# Recognition of ribosomal protein eL22 by a helical minibinder

The target is eL22, a protein of the large ribosomal subunit, from the ciliate class Oligohymenophorea. Its site is formed mostly by loops, which present exposed backbone, hydrophobic side chains and acidic groups. All structures and binding effects described here are computed, and only experiment could confirm them.

Target sequence: MSFRKKTKQVKKVNLGFKIDCSQPVEDKVILIGEFAEFLKSKIKVGGKLGNLGENITISNDDKKINVQSTIPFSKRYLKYLTKKYLKKQDLRNYLYVTSSDKNSYQLRYFNIQQDQAE

Starting binder, 92 residues: EEEEEEGETEEERRRNVARIRRMVRIHRYLKTEEAQEVMREYRGASPARRQELRQEIIAMYRRRFDETISESDVRFVVAMVQEEEEEEEEEQ

Predicted starting complex, target first:
């Protein structure tokens, strides 16, 4: 028995994730291109930053980030990096990351209505 | 059942978003070099001095952006910036 193989081919996983940034982008709170560049620079492959190669592709339209990966890549890791971006942009107290679908996240605003009673 | 709250939830959400957008602009301003001295003095200040410093922040913001901001927003945002600075100092 044995598993011979498949030899050391690159694993062919086809994972796609999305981050819906519609609200903060429309409000000019986030620049989608800056977020995409942050992800490209902070995703580690093999323990090294900034070396995505052909394994991970980060793209965006005007309001959503798309992450495609041909190697194992967890949804939870993407959430961690998104929270890190929010902290860098001074948004961690104002936006949070929630799961919107099996392979998707959405950025949503916290509800800050303590002062409405004034 | 799930469709009937759209109007009230949307209005509350729009008000919340508008306040957050104001708070984010204030937050970013308070982290600029221009605001650093006021923010440092605020950390160690008495409650009465903090009130004076919040008014000074309001005046500085109006001078820079020609926009009047509320004392309650300033108080909330200053607390958030101070908490972030304290966390960063503990990590170092």
């Amino acid at each position: 028995m044995s598993f011979r193989k498949k030899t050391k081919q690159v694993k062919k996983v086809n994972l796609g994730f999305k981050i819906d940034c519609s609200q903060p982008v429309e409000d000019k709170v986030i620049l989608i291109g800056e977020f995409a560049e942050f992800l490209k620079s902070k995703i580690k492959v093999g323990g090294k930053l900034g070396n995505l190669g052909e394994n991970i592709t980060i793209s965006n339209d005007d309001k959503k980030i798309n992450v495609q990966s041909t190697i194992p890549f967890s949804k939870r890791y993407l959430k961690y990096l998104t929270k890190k971006y929010l902290k860098k942009q001074d948004l961690r107290n104002y936006l949070y990351v929630t799961s919107s679908d099996k392979n998707s996240y959405q950025l949503r605003y916290f509800n800050i209505q303590q002062d409405q009673a004034e | 059942e799930e469709e009937e709250e759209e109007g009230e939830t949307e209005e509350e959400r729009r008000r919340n978003v508008a306040r957050i957008r104001r708070m984010v602009r204030i937050h970013r301003y308070l982290k600029t070099e221009e605001a650093q001295e006021v923010m440092r003095e605020y950390r160690g200040a008495s409650p009465a001095r903090r009130q004076e410093l919040r008014q000074e922040i309001i005046a500085m913001y109006r001078r820079r952006f020609d926009e009047t901001i509320s004392e309650s927003d300033v108080r909330f945002v200053v607390a958030m910036v101070q908490e972030e600075e304290e966390e960063e100092e503990e990590e170092q």

The binder lays its second helix across target Leu91, Tyr94, Tyr109 and Ile112, with its fifth helix alongside. All substitutions are in the binder, and each mutant is compared with the parent sequence, the best design up to that point.

The first mutant combines Arg13→His and Arg28→Leu. If both go ahead, the parent sequence is predicted to remain by far the better binder. In helix 2, Arg13 only grazes target Gln23, while Arg28 hydrogen-bonds to the backbone of target Gln89. A leucine side chain cannot make that bond, which may contribute, but the mutant has no reliable bound structure to inspect.

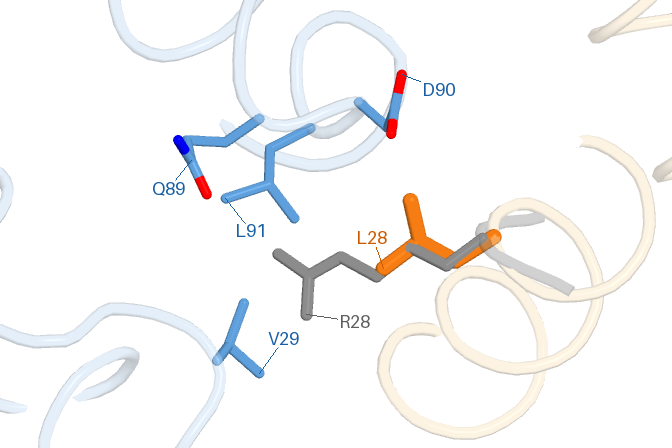
Arg28→Leu, overlaid on the parent's pose near target Gln89 and Asp90, with the old side chain gray, the new one orange and target residues blue. Throughout, dashed lines are the polar contacts of just the one model drawn; the text goes by what most predictions agree on, which may be fewer bonds.

For the mutant with Arg15→Glu and Met80→Tyr, the prediction is much stronger binding. Met80, in helix 5, rests against target Asn93, whereas tyrosine also reaches target Tyr94, plausibly because its ring offers a broader surface. In helix 2, Glu15 brushes target Gln113 where arginine had no lasting contact. Elsewhere, binder Arg21 gains contact with target Val29, and binder Phe76 leaves target Ile112. The substitutions share the credit, and both enter the parent sequence.

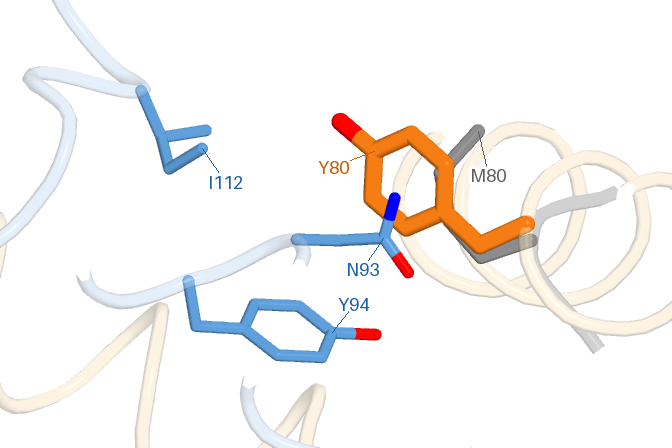
Met80→Tyr beside target Asn93, Tyr94 and Ile112.

Once Asn16→Ile and Glu87→Asp are made, the binder is expected to grip far more loosely than the parent sequence. Asn16, in helix 2, hydrogen-bonds to the target backbone at Phe110, Ile112 and Gln113. Isoleucine lacks the amide suited to this role and makes no stable contact. In helix 5, the shorter aspartate gives up Glu87's salt bridge to target Arg92. Either loss could matter, and neither substitution is kept.

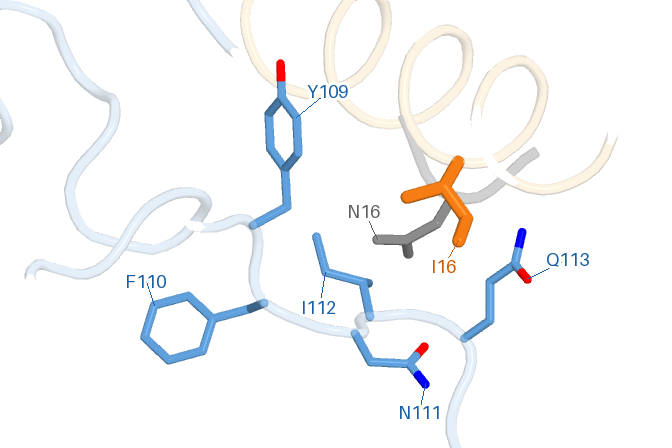
Asn16→Ile beside the target segment from Tyr109 to Gln113.

According to the structural model, Asn16→Tyr, Arg19→Thr and His27→Arg together greatly decrease binding. All lie in helix 2. Besides the backbone bonds of Asn16, they put at risk the contacts of Arg19 with target Ile112 and Gln116, and the hydrogen bond from His27 to target Tyr94. The mutant cannot be placed with confidence, so the cause is unresolved and the parent stands.

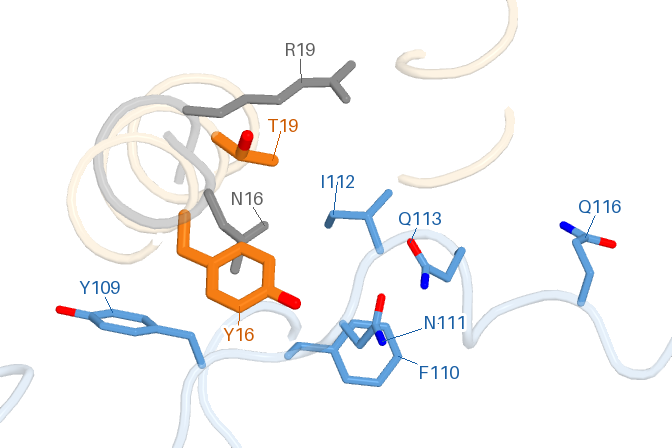
Asn16→Tyr and Arg19→Thr near target Phe110, Ile112 and Gln116.

If Met23→Lys, Val24→Ile and His27→Ile are introduced, the parent sequence is predicted to bind far better than the mutant. The original residues all press on target Tyr94 from helix 2, with Met23 also meeting target Ile112 and Val24 meeting target Leu91. Added charge, altered shape and the loss of histidine's hydrogen bond could each disturb this cluster, though no dependable pose shows how.

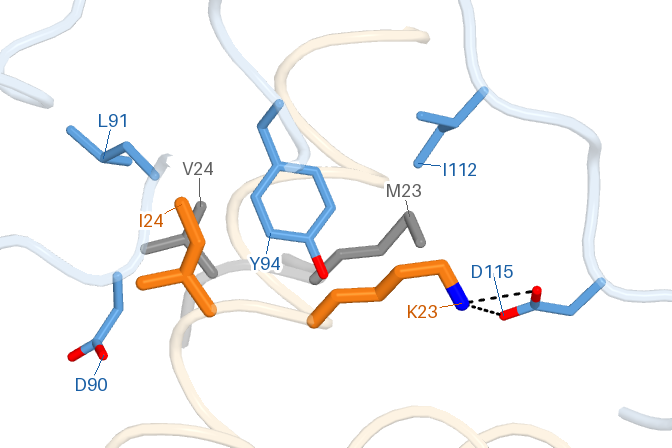
Met23→Lys and Val24→Ile near target Leu91, Tyr94 and Ile112.

With Ile20→Phe and Glu83→Thr, the computed result is much weaker binding. Ile20, in helix 2, sits among target Tyr94, Tyr109 and Ile112, while Glu83, in helix 5, hardly reaches target Asn93. A rigid ring may be too large for the space isoleucine fills, but the mutant's placement is uncertain. The parent is retained.

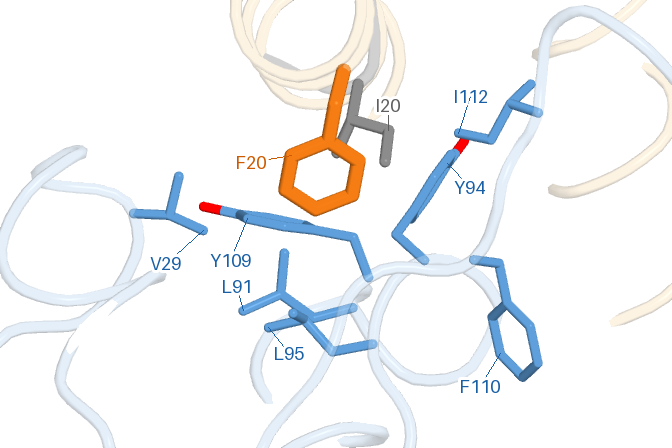
Ile20→Phe among target Tyr94, Tyr109 and Ile112.

Once Met23→Leu and Val78→Ala are in place, the modelled grip is far looser than that of the parent sequence. Leucine keeps methionine's contact with target Tyr94 but loses target Ile112, suggesting that reach matters as well as hydrophobicity. Position 78, in helix 5, has no persistent target contact with either side chain, although alanine might affect the binder's own packing. Both substitutions are dropped.

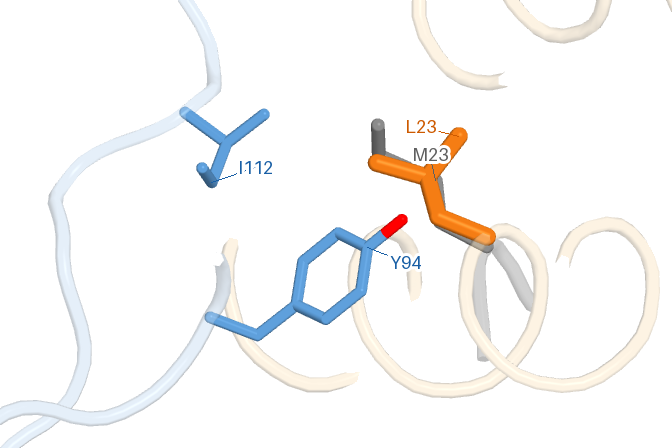
Met23→Leu with target Tyr94 and Ile112.

In the structural model, His27→Phe, Val78→Ala and Glu83→Asp sharply reduce binding. Of the original residues, only His27 is closely engaged, lying against target Asp90 and Tyr94. Phenylalanine preserves a ring but has no nitrogen to hydrogen-bond with that tyrosine. This explanation is tentative, since no trustworthy pose emerges and Val78→Ala also appears in the preceding mutant.

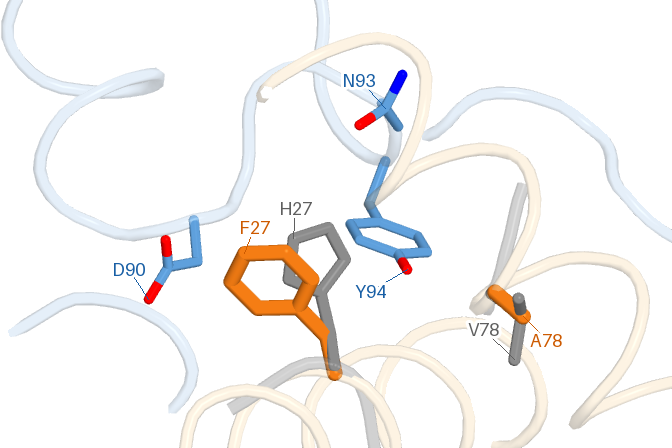
His27→Phe and Val78→Ala overlaid on the parent's pose, with target Asp90, Asn93 and Tyr94.

If Asn16→His, Ile20→Leu and Lys31→Arg go ahead, the parent sequence is expected to stay far ahead. Each exchange looks mild, yet together they alter the backbone-binding amide, the branching of a central hydrophobic residue, and the helix 2 lysine that forms a salt bridge with target Asp90. The bound arrangement is undetermined, but the result suggests that preserving chemical class is not enough.

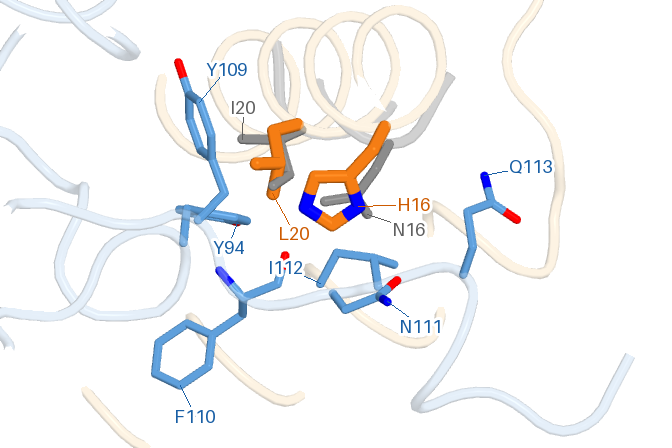
Ile20→Leu and Asn16→His overlaid on the parent's pose near target Tyr94, Tyr109 and Ile112.

The mutant carrying Val17→Tyr and Ile20→Tyr is predicted to bind much worse. Val17 lies against target Asp27 and Tyr109, about one helical turn from binder Ile20. Replacing both compact side chains with phenolic rings may crowd this face of helix 2, in keeping with the earlier phenylalanine at position 20. No reliable complex is available to check this, and the parent is unchanged.

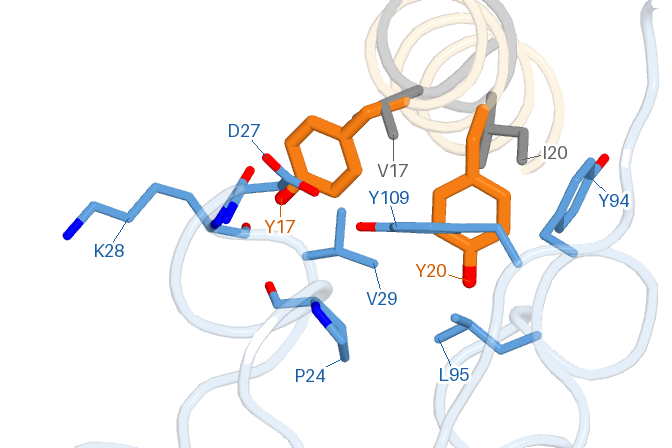
Ile20→Tyr and Val17→Tyr overlaid on the parent's pose near target Asp27, Tyr94 and Tyr109.

Once Val24→Ile, His27→Ile and Lys31→Arg are made, the binder is predicted to hold far less tightly than the parent sequence. These positions face target Asp90, Leu91 and Tyr94, and the mutant finds no convincing pose. The same isoleucine pair appeared earlier with Met23→Lys, so that lysine is not required for a large loss, although Arg31 complicates the comparison.

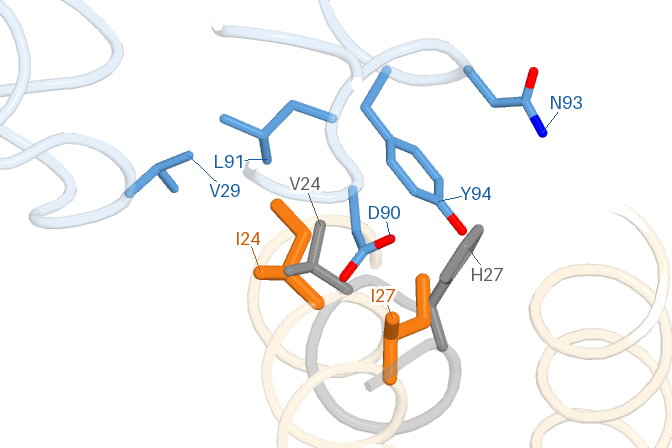
Val24→Ile and His27→Ile near target Asp90, Leu91 and Tyr94.

According to the model, Arg19→Met with Val24→Asn greatly weakens binding. Methionine cannot reproduce arginine's hydrogen bond to target Gln116. Asparagine would bring an amide against target Leu91 and Tyr94, where it might shed water without finding a polar partner. Both explanations rest on the parent's structure because the mutant's is uncertain, and neither substitution is carried forward.

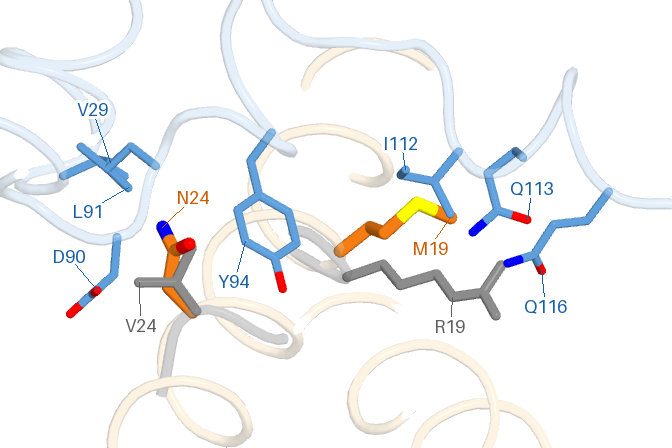
Arg19→Met and Val24→Asn overlaid on the parent's pose near target Leu91, Tyr94 and Gln116.

If Glu15→Met, Met23→Phe and Tyr80→Asn are introduced, the parent sequence is predicted to remain the better binder. Phe23 still spans target Tyr94 and Ile112, while Met15 loses the light touch on target Gln113. Asn80 stays against target Asn93 but exchanges packing on target Tyr94 for a hydrogen bond. The survival of most contacts may explain why this decline is smaller than the earlier ones.

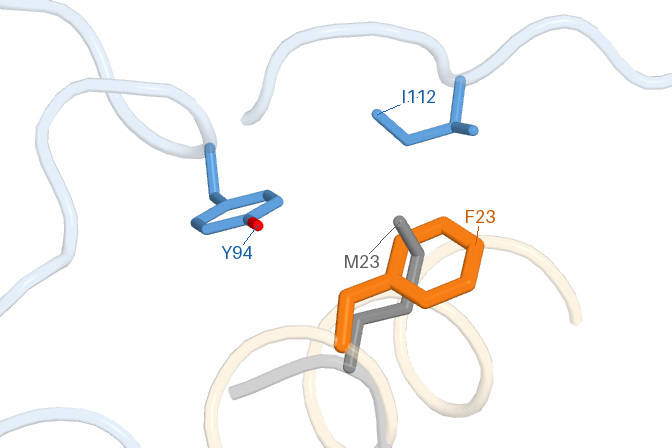
Met23→Phe with target Tyr94 and Ile112.

For Arg13→Ala, Arg21→Lys and Tyr80→Met, the prediction is much poorer binding. Alanine removes glancing contacts with target Gln23 and Asp27. Lys21, in helix 2, still lies against target Asp27 and Val29 but lacks arginine's hydrogen bond to the Asp27 backbone, and Met80 no longer reaches target Tyr94. A new contact between binder Glu88 and target Lys87 apparently fails to compensate, so the parent stays.

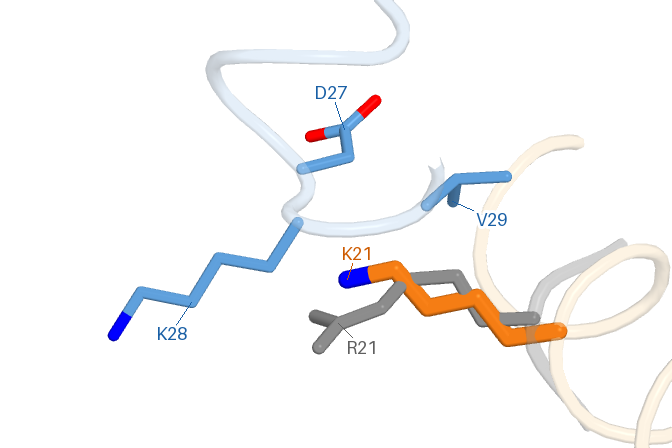
Arg21→Lys beside target Asp27, Lys28 and Val29.

Once His27→Asn, Arg28→Tyr and Glu87→Tyr are made, the expected grip is far weaker than that of the parent sequence. The original side chains provide, respectively, a hydrogen bond to target Tyr94, another to the backbone of target Gln89, and a salt bridge to target Arg92. Disrupting these polar links is a plausible cause, though the mutant's position on the target is unclear.

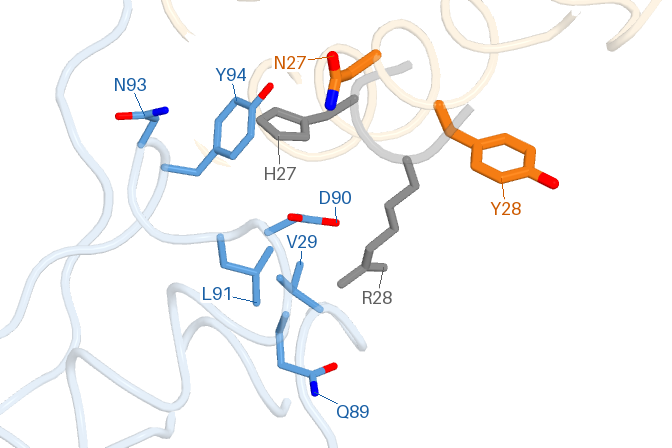
His27→Asn and Arg28→Tyr overlaid on the parent's pose near target Gln89, Asp90 and Tyr94.

The structural model indicates that Asn16→Arg and Tyr80→Ala strongly decrease binding. Arg16 leans on target Tyr109 but makes none of asparagine's backbone hydrogen bonds, and Ala80 loses target Tyr94. Binder Phe76 now meets target Tyr94 and Ile112, and binder Glu83 hydrogen-bonds to target Asn93, but these gains seem a poor exchange. The mutant is set aside.

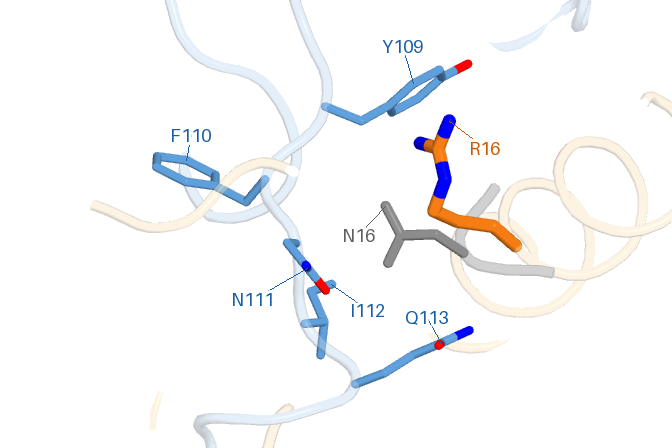
Asn16→Arg beside the target segment from Tyr109 to Gln113.

If Glu1→Gln, Glu2→Pro and Phe76→Arg go ahead, the mutant is predicted to outperform the parent sequence. Phe76, in helix 5, rests on target Gln116. Arginine instead lies against target Ile112, hydrogen-bonds to its backbone and forms a salt bridge with target Asp115, a use for both its hydrocarbon stem and its charged tip. Binder Arg19 also regains a hydrogen bond to the Ile112 backbone. Positions 1 and 2 make no sustained target contact, so Arg76 is the likeliest contributor, though it is not tested alone. All three enter the parent sequence.

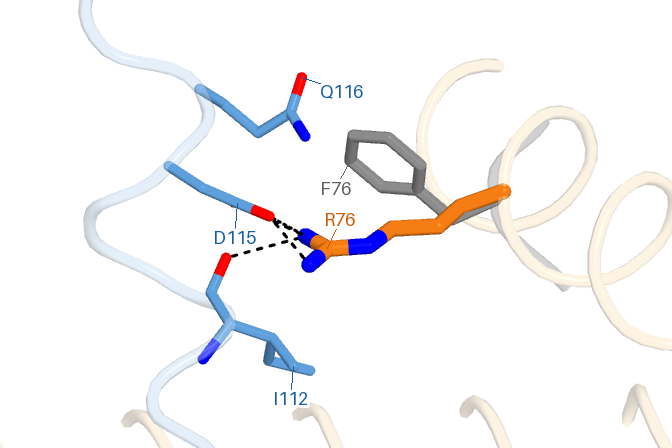
Phe76→Arg near target Ile112, Asp115 and Gln116.

With Arg21→Lys, Met23→Lys and Arg76→Tyr, the computed outcome is much weaker binding than the new parent's. Both lysines preserve the contacts of the residues they replace, although Lys23 brings charge to a hydrophobic patch. Tyr76 still touches target Ile112 but forfeits the backbone hydrogen bond and the salt bridge to target Asp115. Packing also lapses between binder Tyr80 and target Tyr94, and between binder Arg19 and target Ile112. The cost may be spread across these changes, and none is kept.

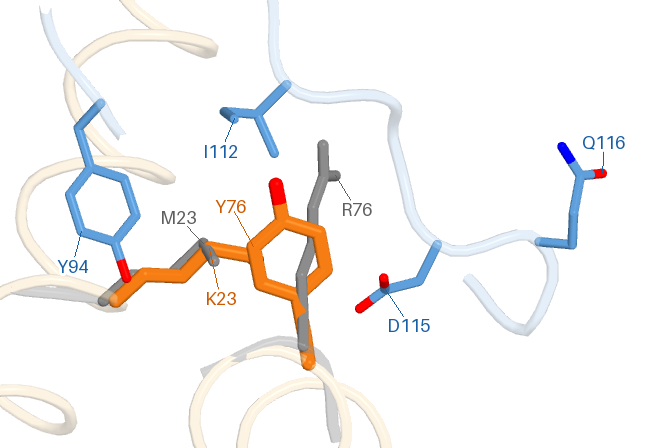
Arg76→Tyr and Met23→Lys near target Tyr94, Ile112 and Asp115.

The best design overall carries Glu1→Gln, Glu2→Pro, Arg15→Glu, Phe76→Arg and Met80→Tyr. It is predicted to bind far better than the starting binder, and its interface is modelled with confidence.

Final sequence: QPEEEEGETEEERRENVARIRRMVRIHRYLKTEEAQEVMREYRGASPARRQELRQEIIAMYRRRFDETISESDVRRVVAYVQEEEEEEEEEQ

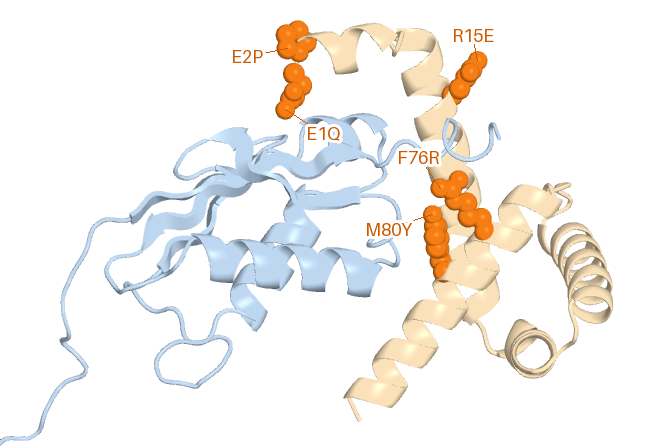
The final complex, with the target pale blue, the binder pale orange and side chains that differ from the start shown as orange spheres.

The predictions favor a binder whose second helix carries the interface with closely fitted hydrophobic side chains. Val17, Ile20, Met23 and Val24 together cover target Leu91, Tyr94, Tyr109 and Ile112. Polar binder residues surround them: a small amide at position 16 and arginines at 19, 21 and 28 engage the target backbone, His27 hydrogen-bonds to target Tyr94, and Lys31 pairs with target Asp90. On helix 5, the favored residues are a tyrosine at 80, broad enough to meet target Asn93 and Tyr94, and an arginine at 76 that reaches target Ile112 and Asp115.

The same predictions argue against replacing binder Asn16 or His27, placing aromatic rings at positions 17 and 20, introducing charge or polarity at 23 and 24, or shrinking the side chain at 80. Because every mutant combines substitutions, these preferences are inferred from recurring patterns. The modelled gains come from preserving the central face of helix 2 while adding complementary contacts beside it.